# Side-chain recognition between a nanobody and an actinomycete glutathione S-transferase

Target, a glutathione S-transferase from Actinomycetes (possibly a single domain): MTLQHIALESDWQAAQATGTYPISTRGRLIAEEGFMHCSGSPEQRGGVVSRFYADVTEPLLVLTLDEQALAAHGLDVRYEPAVLGGDELFPHVYGGDLPVGCVSQVDPLER

Starting nanobody (VHH): DVQLVESGGGLVQPGGSLRLSCAASGRTFRITQPGWFRQAPGKEREFIGAIYWFNNRPLYALSEKGRFTISRDNSKNTLYLQMNSLRPEDTAVYYCAALAARPDGPGLVTYWGQGTLVTVSS

The predicted pose of the binder on its target:
Amino acid sequence: MTLQHIALESDWQAAQATGTYPISTRGRLIAEEGFMHCSGSPEQRGGVVSRFYADVTEPLLVLTLDEQALAAHGLDVRYEPAVLGGDELFPHVYGGDLPVGCVSQVDPLER
Amino acid sequence: DVQLVESGGGLVQPGGSLRLSCAASGRTFRITQPGWFRQAPGKEREFIGAIYWFNNRPLYALSEKGRFTISRDNSKNTLYLQMNSLRPEDTAVYYCAALAARPDGPGLVTYWGQGTLVTVSS
């Protein structure tokens, strides 16, 4: 499975300067949520974009995460429900803010 | 650390309306998705809809037919369920629920209210 995160371009740019990426999802920090929201497939990511990012006009990126790098930094991936009333499982990354070195690929989000 | 208390249930005639309230207290900043469920006698608990953390726009279950409206007070901590054109089939215990960050570590937990009974009968 591919492990991906939807990011604002501006947040990713700021993270490259500091070395860590602190955003869980739009409007929420990892520190606030306790984990970072991710998607496990392009189809799942597309559903997230259409439901939760439809009104976002800023440039969006798809960050592909390296699971070996996550493990090396002590970060843990758990598949959990993420939406009240839904049974779909989403990968969540636990253990703190995301080191930028855990991102193996960055693509513009196609809408 | 989050408490949810429903109110506004009761007896109402078919075709009538009822507004349910859900008061949230405690560490309410942890709540990301407040919503409503109901459970009719002998049936499984049924999702009605929820409001998501980044806006006040509700998303309803596919089975919802447009008679119910979920809203949130701008002063916060109160969720509403407006029910119109009520039918005997709407008789159920209505539960407020919230998906929230866990207070004792990372992860998510669902908080539930005690429920409020709505009876639709002539």
């Amino acid at each position: 499975m591919t492990l991906q995160h939807i990011a604002l371009e501006s947040d990713w740019q700021a993270a490259q300067a500091t070395g860590t990426y602190p955003i869980s999802t739009r409007g929420r920090l990892i520190a606030e949520e306790g984990f970072m929201h991710c998607s496990g497939s392009p189809e799942q990511r597309g559903g997230v974009v259409s439901r939760f990012y439809a009104d976002v006009t800023e440039p969006l990126l798809v960050l592909t995460l390296d699971e070996q790098a996550l493990a090396a930094h002590g970060l843990d991936v758990r598949y959990e429900p993420a939406v009240l009333g839904g049974d779909e499982l989403f990968p969540h990354v636990y253990g703190g803010d995301l080191p930028v070195g855990c991102v193996s690929q960055v693509d513009p989000l196609e809408r | 650390d989050v408490q949810l208390v429903e109110s506004g249930g009761g007896l109402v005639q078919p075709g009538g309306s009822l507004r349910l309230s859900c008061a949230a207290s405690g560490r309410t900043f942890r709540i990301t998705q407040p919503g409503w469920f109901r459970q009719a006698p002998g049936k499984e608990r049924e999702f009605i809809g929820a409001i998501y953390w980044f806006n006040n726009r509700p998303l309803y279950a596919l089975s919802e037919k447009g008679r119910f409206t979920i809203s949130r007070d701008n002063s916060k901590n109160t969720l509403y369920l407006q029910m119109n054109s009520l039918r005997p089939e709407d008789t159920a215990v209505y539960y407020c629920a919230a998906l929230a960050a866990r207070p004792d570590g990372p992860g998510l937990v669902t908080y539930w209210g005690q429920g409020t009974l709505v009876t639709v009968s002539s």

The site is built largely from target loops. At its center, Val83 and Leu84 offer a hydrophobic projection, which the binder surrounds with Gln33, Phe37, Phe47, Ala50, Tyr52 and Leu99. On one flank, the binder's CDR2 loop meets target Thr25, Arg26, Arg28 and Phe52. On the other, CDR3 lies against target Gly34, Phe35 and Tyr94.

All structures and binding outcomes described here are computed, not measured. Residues are numbered sequentially along each chain, without an antibody numbering scheme. Each step is compared with the parent sequence, the best design up to that point.

## Step 1. Gln33Tyr and Ala101Arg

Consider Gln33Tyr with Ala101Arg, a pair predicted to worsen binding. In CDR1, Gln33 rests against target Val83 and Leu84 and hydrogen-bonds to the backbone of Ala82 and Leu84. Ala101, in CDR3, has no consistent partner. The variant cannot be placed reliably on the target. Tyrosine may be too bulky here, but its effect cannot be separated from that of arginine. Neither is kept.

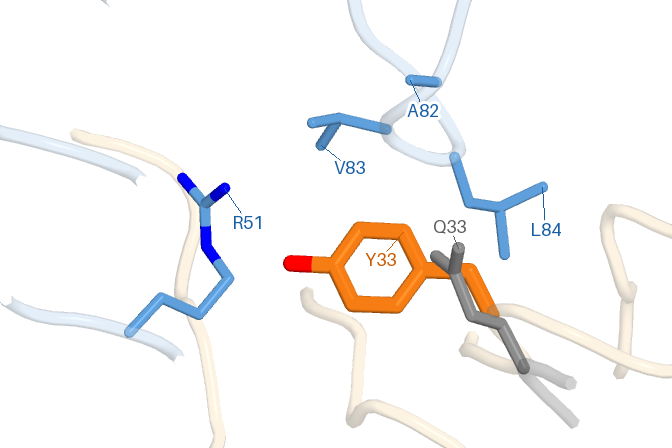
Gln33Tyr beside target Arg51, Ala82, Val83 and Leu84, with the old side chain gray, the new one orange and the target residues blue. Throughout, dashed lines are the polar contacts of just the one model drawn; only those that persist from model to model count as bonds in the text.

## Step 2. Ala97Glu

Ala97Glu seems to hurt predicted binding severely. Ala97, at the base of CDR3, only grazes target Leu84, and the glutamate variant has no dependable bound structure. The cost of burying a larger, charged group beside leucine is a plausible cause. Alanine stays.

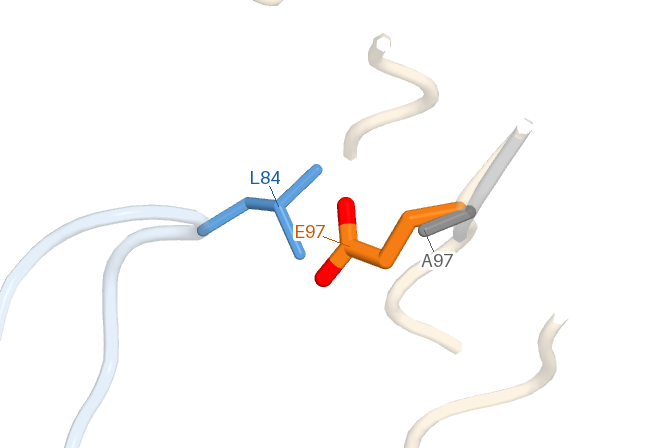
Ala97Glu near target Leu84, with the variant laid onto the parent's pose.

## Step 3. Pro106Tyr

After Pro106Tyr, the binder is expected to show about the same affinity as the parent sequence. This CDR3 position keeps its contact with target Tyr94 and exchanges Gly34 for Arg78. Binder Thr110 and Trp112 now reach target Gly85, but binder Gln33 loses its hydrogen bonds to the target backbone and its contact with Val83. Gains and losses may simply cancel, and the substitution is not adopted.

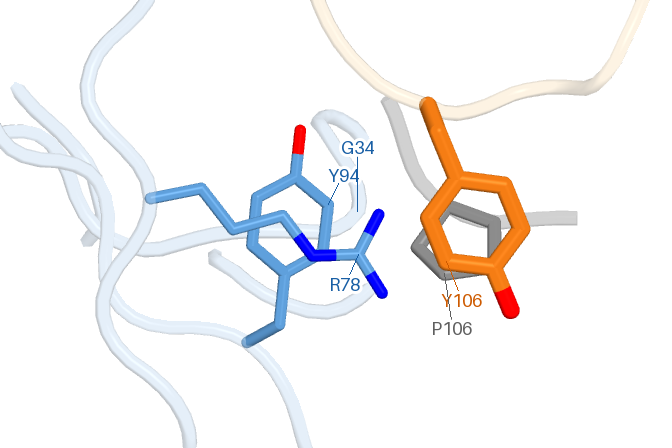
Pro106Tyr with target Gly34, Arg78 and Tyr94.

## Step 4. Gly107Ile

Consider Gly107Ile, which tends to weaken modelled binding. Gly107 in CDR3 lightly brushes target Phe35 and Tyr94. With isoleucine, the binder's placement becomes uncertain. The loop may need the small size or backbone freedom of glycine, which is retained.

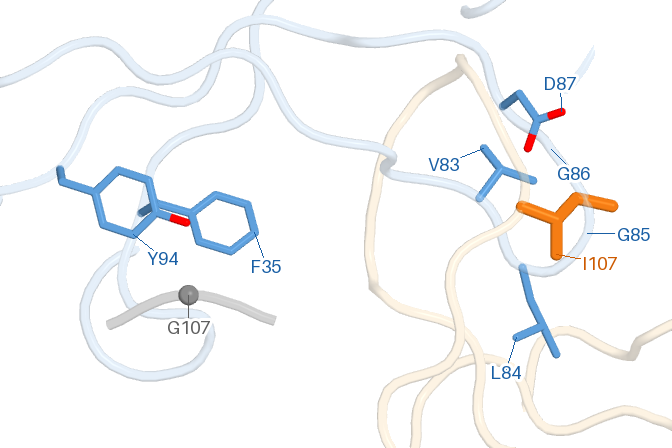
Gly107Ile laid onto the parent's pose, near target Phe35, Tyr94 and the stretch from Val83 to Asp87.

## Step 5. Phe54Ile and Pro106Asp

Together, Phe54Ile and Pro106Asp seem to help predicted binding greatly. In CDR2, Ile54 preserves the contact with target Arg26 but gives up Phe52. In CDR3, Asp106 trades the packing of proline against target Gly34 and Tyr94 for a salt bridge with Arg78, although it lies near the like charge of Glu80. Elsewhere, target Arg28 gains a hydrogen bond to the backbone of binder Phe29 and a contact with Thr32, while binder Asn55 bonds to the backbone of target Arg51.

The salt bridge is an attractive explanation, but neither substitution is tested alone. Both enter the parent sequence.

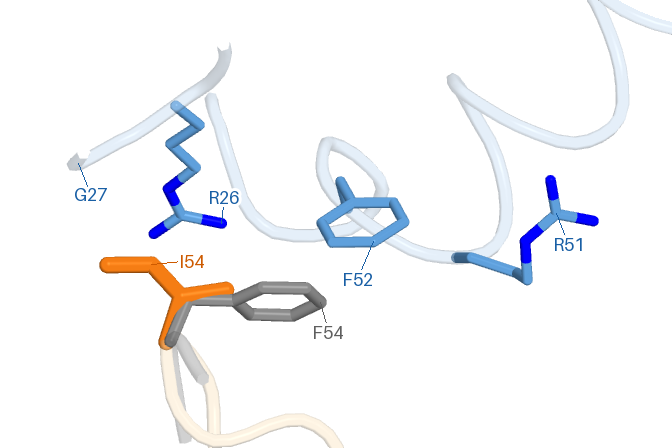
Phe54Ile with target Arg26, Gly27, Arg51 and Phe52.

## Step 6. Phe29Ser and Asp106Pro

After Phe29Ser and Asp106Pro, the binder is expected to show a large loss in affinity. Pro106 touches target Tyr94 but cannot pair with the charge of Arg78. In CDR1, position 29 loses its backbone hydrogen bond to target Arg28, and binder Thr32 also parts from that arginine. The result fits a useful salt bridge, though the disturbed CDR1 could contribute as well. The parent sequence stands.

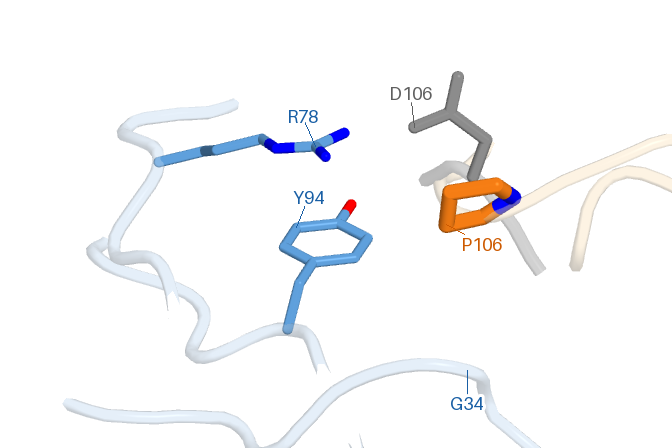
Asp106Pro with target Gly34, Arg78 and Tyr94.

## Step 7. Ile31Trp

Consider Ile31Trp, which is predicted to worsen binding sharply. Either residue makes only glancing contact with target Arg28, so the differences lie elsewhere. Binder Trp53 gains contact with Arg28, but Phe29 and Thr32 lose theirs, and Asn55 loses its bond to target Arg51. The large indole probably disturbs the arrangement of CDR1 and its neighbors. Isoleucine stays.

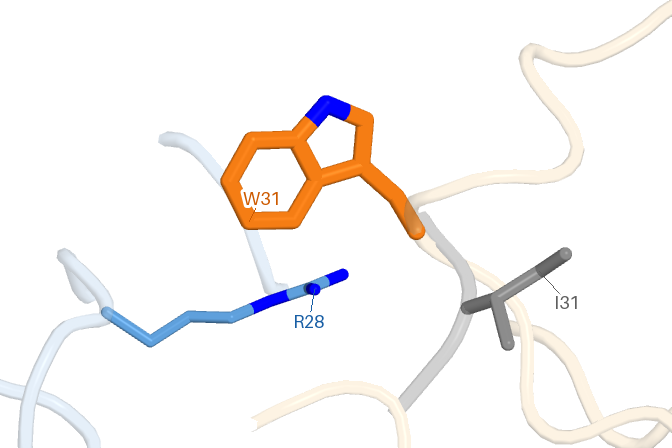
Ile31Trp beside target Arg28.

## Step 8. Gln33Ser

Gln33Ser appears to help computed binding. Serine still lies against target Val83 and Leu84 and bonds to the Leu84 backbone, though no longer to Ala82. The binder shifts on the target: its Phe29 meets Glu32, its Ile31 backbone bonds to Arg28, and its Thr32 leaves Arg28 to hydrogen-bond with Glu33. Packing against target Gly85 by Phe37 and against Ala82 by Leu99 is lost.

The shorter side chain may let CDR1 settle into a better position, so that a local sacrifice benefits the whole loop. Ser33 joins the parent sequence.

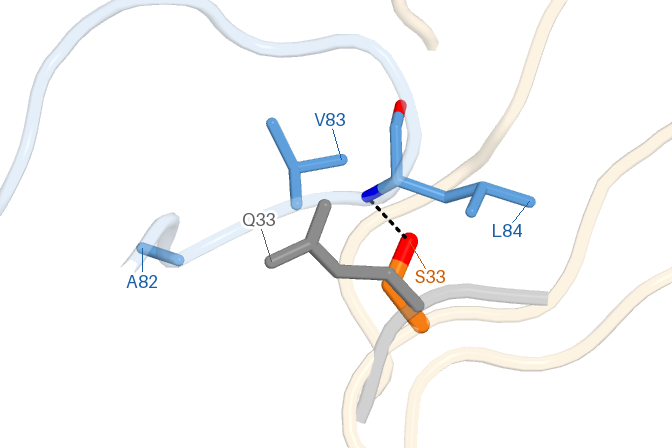
Gln33Ser with target Ala82, Val83 and Leu84, the old binder laid onto the new pose.

## Step 9. Ile31Leu

After Ile31Leu, the binder is predicted to lose affinity relative to the parent sequence. Both isomers make the same backbone hydrogen bond to target Arg28, so the contacts do not explain the loss. The β-branching of isoleucine may help shape CDR1, and Ile31 is kept.

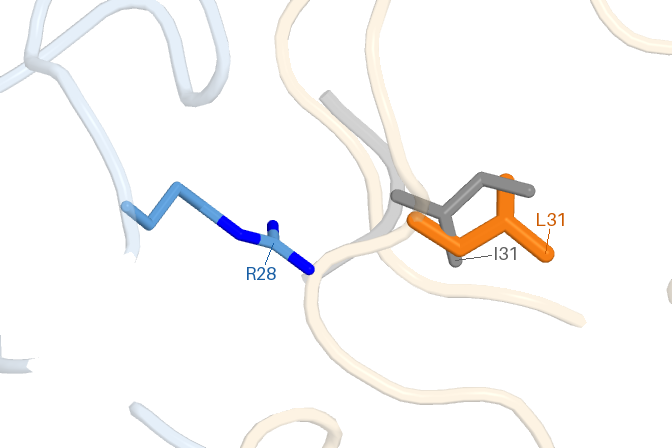
Ile31Leu beside target Arg28.

## Step 10. Leu108Met

Consider Leu108Met, which tends to improve modelled binding. Leu108 in CDR3 lies against target Phe35 and Glu80, and its backbone hydrogen-bonds to Glu80. Methionine preserves all of this and also reaches target His92. Its longer, flexible chain probably fills this partly aromatic surface more completely. Met108 is carried forward.

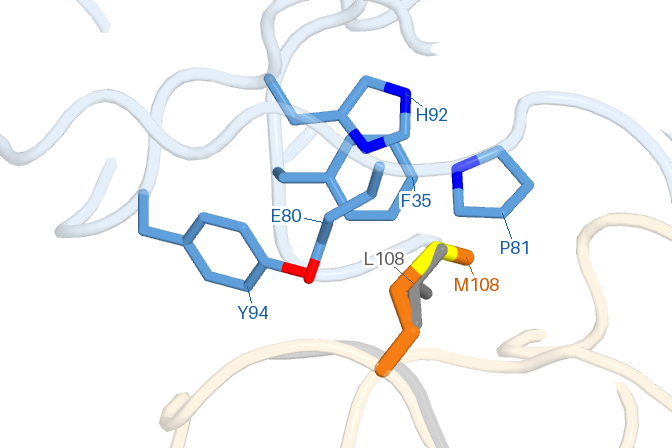
Leu108Met among target Phe35, Glu80, Pro81, His92 and Tyr94.

## Step 11. Thr32Ile

Thr32Ile seems to hurt predicted binding badly. Isoleucine keeps the branched shape of threonine but lacks its hydroxyl, and the hydrogen bond to target Glu33 gives way to marginal contact with Glu33 and Phe35. Binder Phe29 and Ile31 also lose their backbone bonds to target Arg28, suggesting that the hydroxyl helps hold CDR1 in register. Threonine remains.

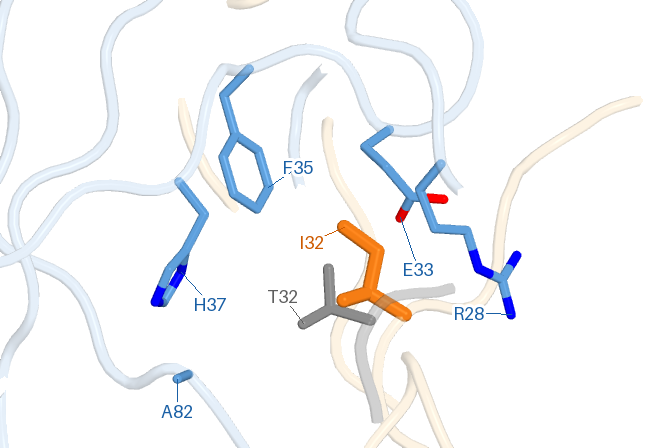
Thr32Ile with target Arg28, Glu33, Phe35, His37 and Ala82.

## Step 12. Ile54Asp

After Ile54Asp, the binder is expected to show a steep fall in affinity. In the current pose, Ile54 rests on target Thr25, whereas aspartate merely skims Arg26 and forms no salt bridge. A nearby positive charge apparently does not repay the lost packing and the cost of desolvating a carboxylate. The parent sequence is unchanged.

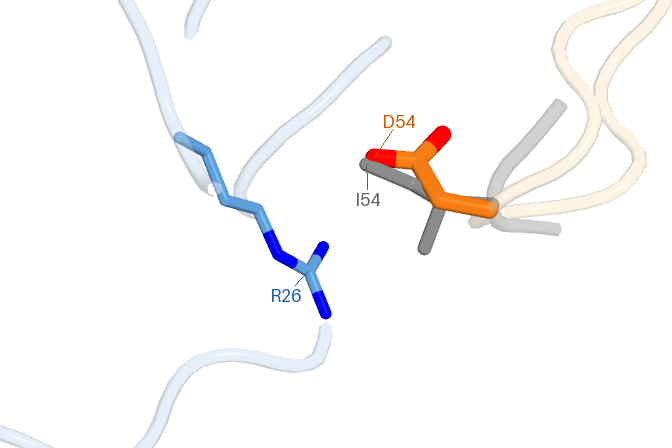
Ile54Asp near target Arg26, the old binder laid onto the new pose.

## Step 13. Ala50Phe

Consider Ala50Phe, which is computed to weaken binding greatly. Ala50 in CDR2 already touches target Leu84, and no trustworthy complex emerges with phenylalanine. The ring likely takes up space that the target leucine needs, so added hydrophobicity is of no use. Alanine is retained.

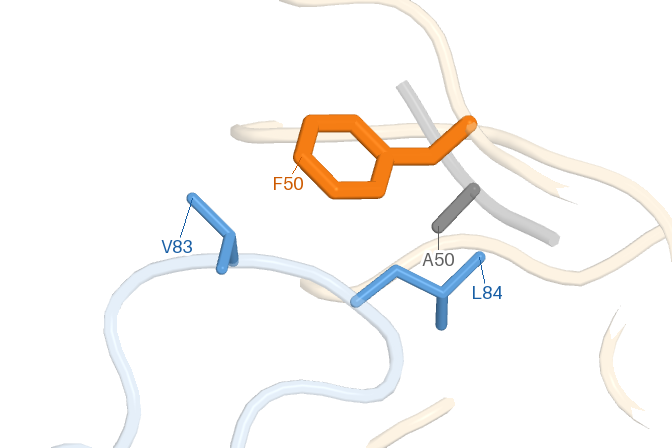
Ala50Phe beside target Val83 and Leu84.

## Step 14. Ser33Arg and Leu59Asp

The combination of Ser33Arg and Leu59Asp seems very damaging to predicted binding. Both new residues form salt bridges, Arg33 with target Glu33 and Asp59 in CDR2 with target Arg51. Arg33 also bonds to the target Ala82 backbone. However, the old contacts of these positions with the Val83–Leu84 projection disappear, binder Thr32 loses Glu33, and binder Phe29 loses Arg28 and Glu32.

The new ion pairs appear to be worth less than what they displace, although the blame cannot be assigned to either substitution. Neither is kept.

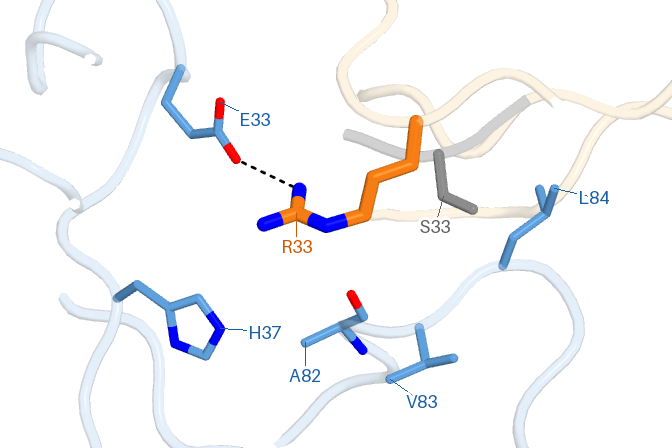
Ser33Arg with target Glu33, His37, Ala82, Val83 and Leu84.

## Step 15. Thr32Leu

After Thr32Leu, the binder is predicted to show much lower affinity. Leucine finds target Phe35 but cannot hydrogen-bond to Glu33. Although binder Arg30 gains a bond to the target Glu32 backbone, binder Phe29, Ile31 and Met108 part from Glu32, Arg28 and His92, respectively. As with isoleucine, nonpolar bulk seems a poor replacement for the hydroxyl. Thr32 stays.

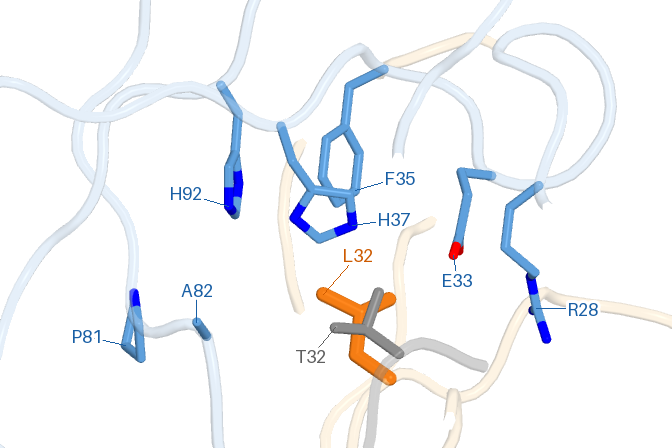
Thr32Leu among target residues including Arg28, Glu33, Phe35 and His92.

## Step 16. Ile31Leu and Ala97Leu

Consider Ile31Leu with Ala97Leu, which together worsen modelled binding severely. In the parent sequence, the Ile31 backbone bonds to target Arg28 and Ala97 just reaches target Leu84. The variant has no reliable pose. Ile31Leu alone gives a milder loss in step 9, so Leu97 probably adds a penalty, perhaps by crowding Leu84. Both are set aside.

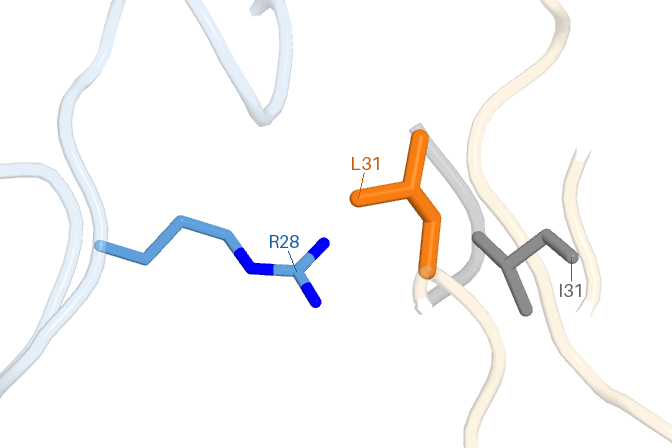
Ile31Leu near target Arg28.

## What the target asks of a binder

The best design is that of step 10, which carries Gln33Ser, Phe54Ile, Pro106Asp and Leu108Met. It is predicted to bind far better than the starting nanobody, and its interface is modelled with confidence.

Its sequence: DVQLVESGGGLVQPGGSLRLSCAASGRTFRITSPGWFRQAPGKEREFIGAIYWINNRPLYALSEKGRFTISRDNSKNTLYLQMNSLRPEDTAVYYCAALAARPDGDGMVTYWGQGTLVTVSS

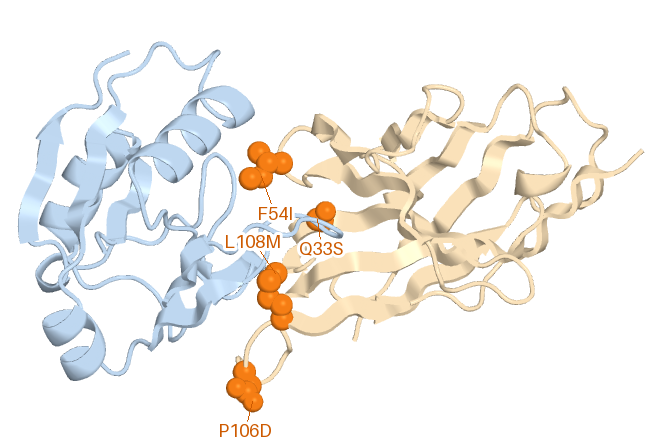
The final complex, with the target pale blue, the binder pale orange and the side chains that differ from the start as orange spheres.

Around target Val83 and Leu84, the predictions favor a hydrophobic cradle with room inside it. Binder Phe37, Phe47, Tyr52, Leu59 and Leu99 supply the walls, while positions 33, 50 and 97 do best with small side chains: serine, alanine and alanine.

Toward target Arg28 and Glu33, they favor a precisely shaped CDR1, with backbone hydrogen bonds from Phe29 and Ile31 and a hydroxyl at position 32. Nearby, nonpolar Ile54 covers target Thr25. In CDR3, the preferred arrangement is an acidic residue at 106 facing target Arg78, glycine at 107, and a flexible methionine at 108 reaching target Phe35, Glu80 and His92.

The predictions disfavor bulk or charge inside the cradle, leucine or tryptophan at 31, purely nonpolar side chains at 32, aspartate at 54, and salt bridges gained at the expense of existing packing and hydrogen bonds.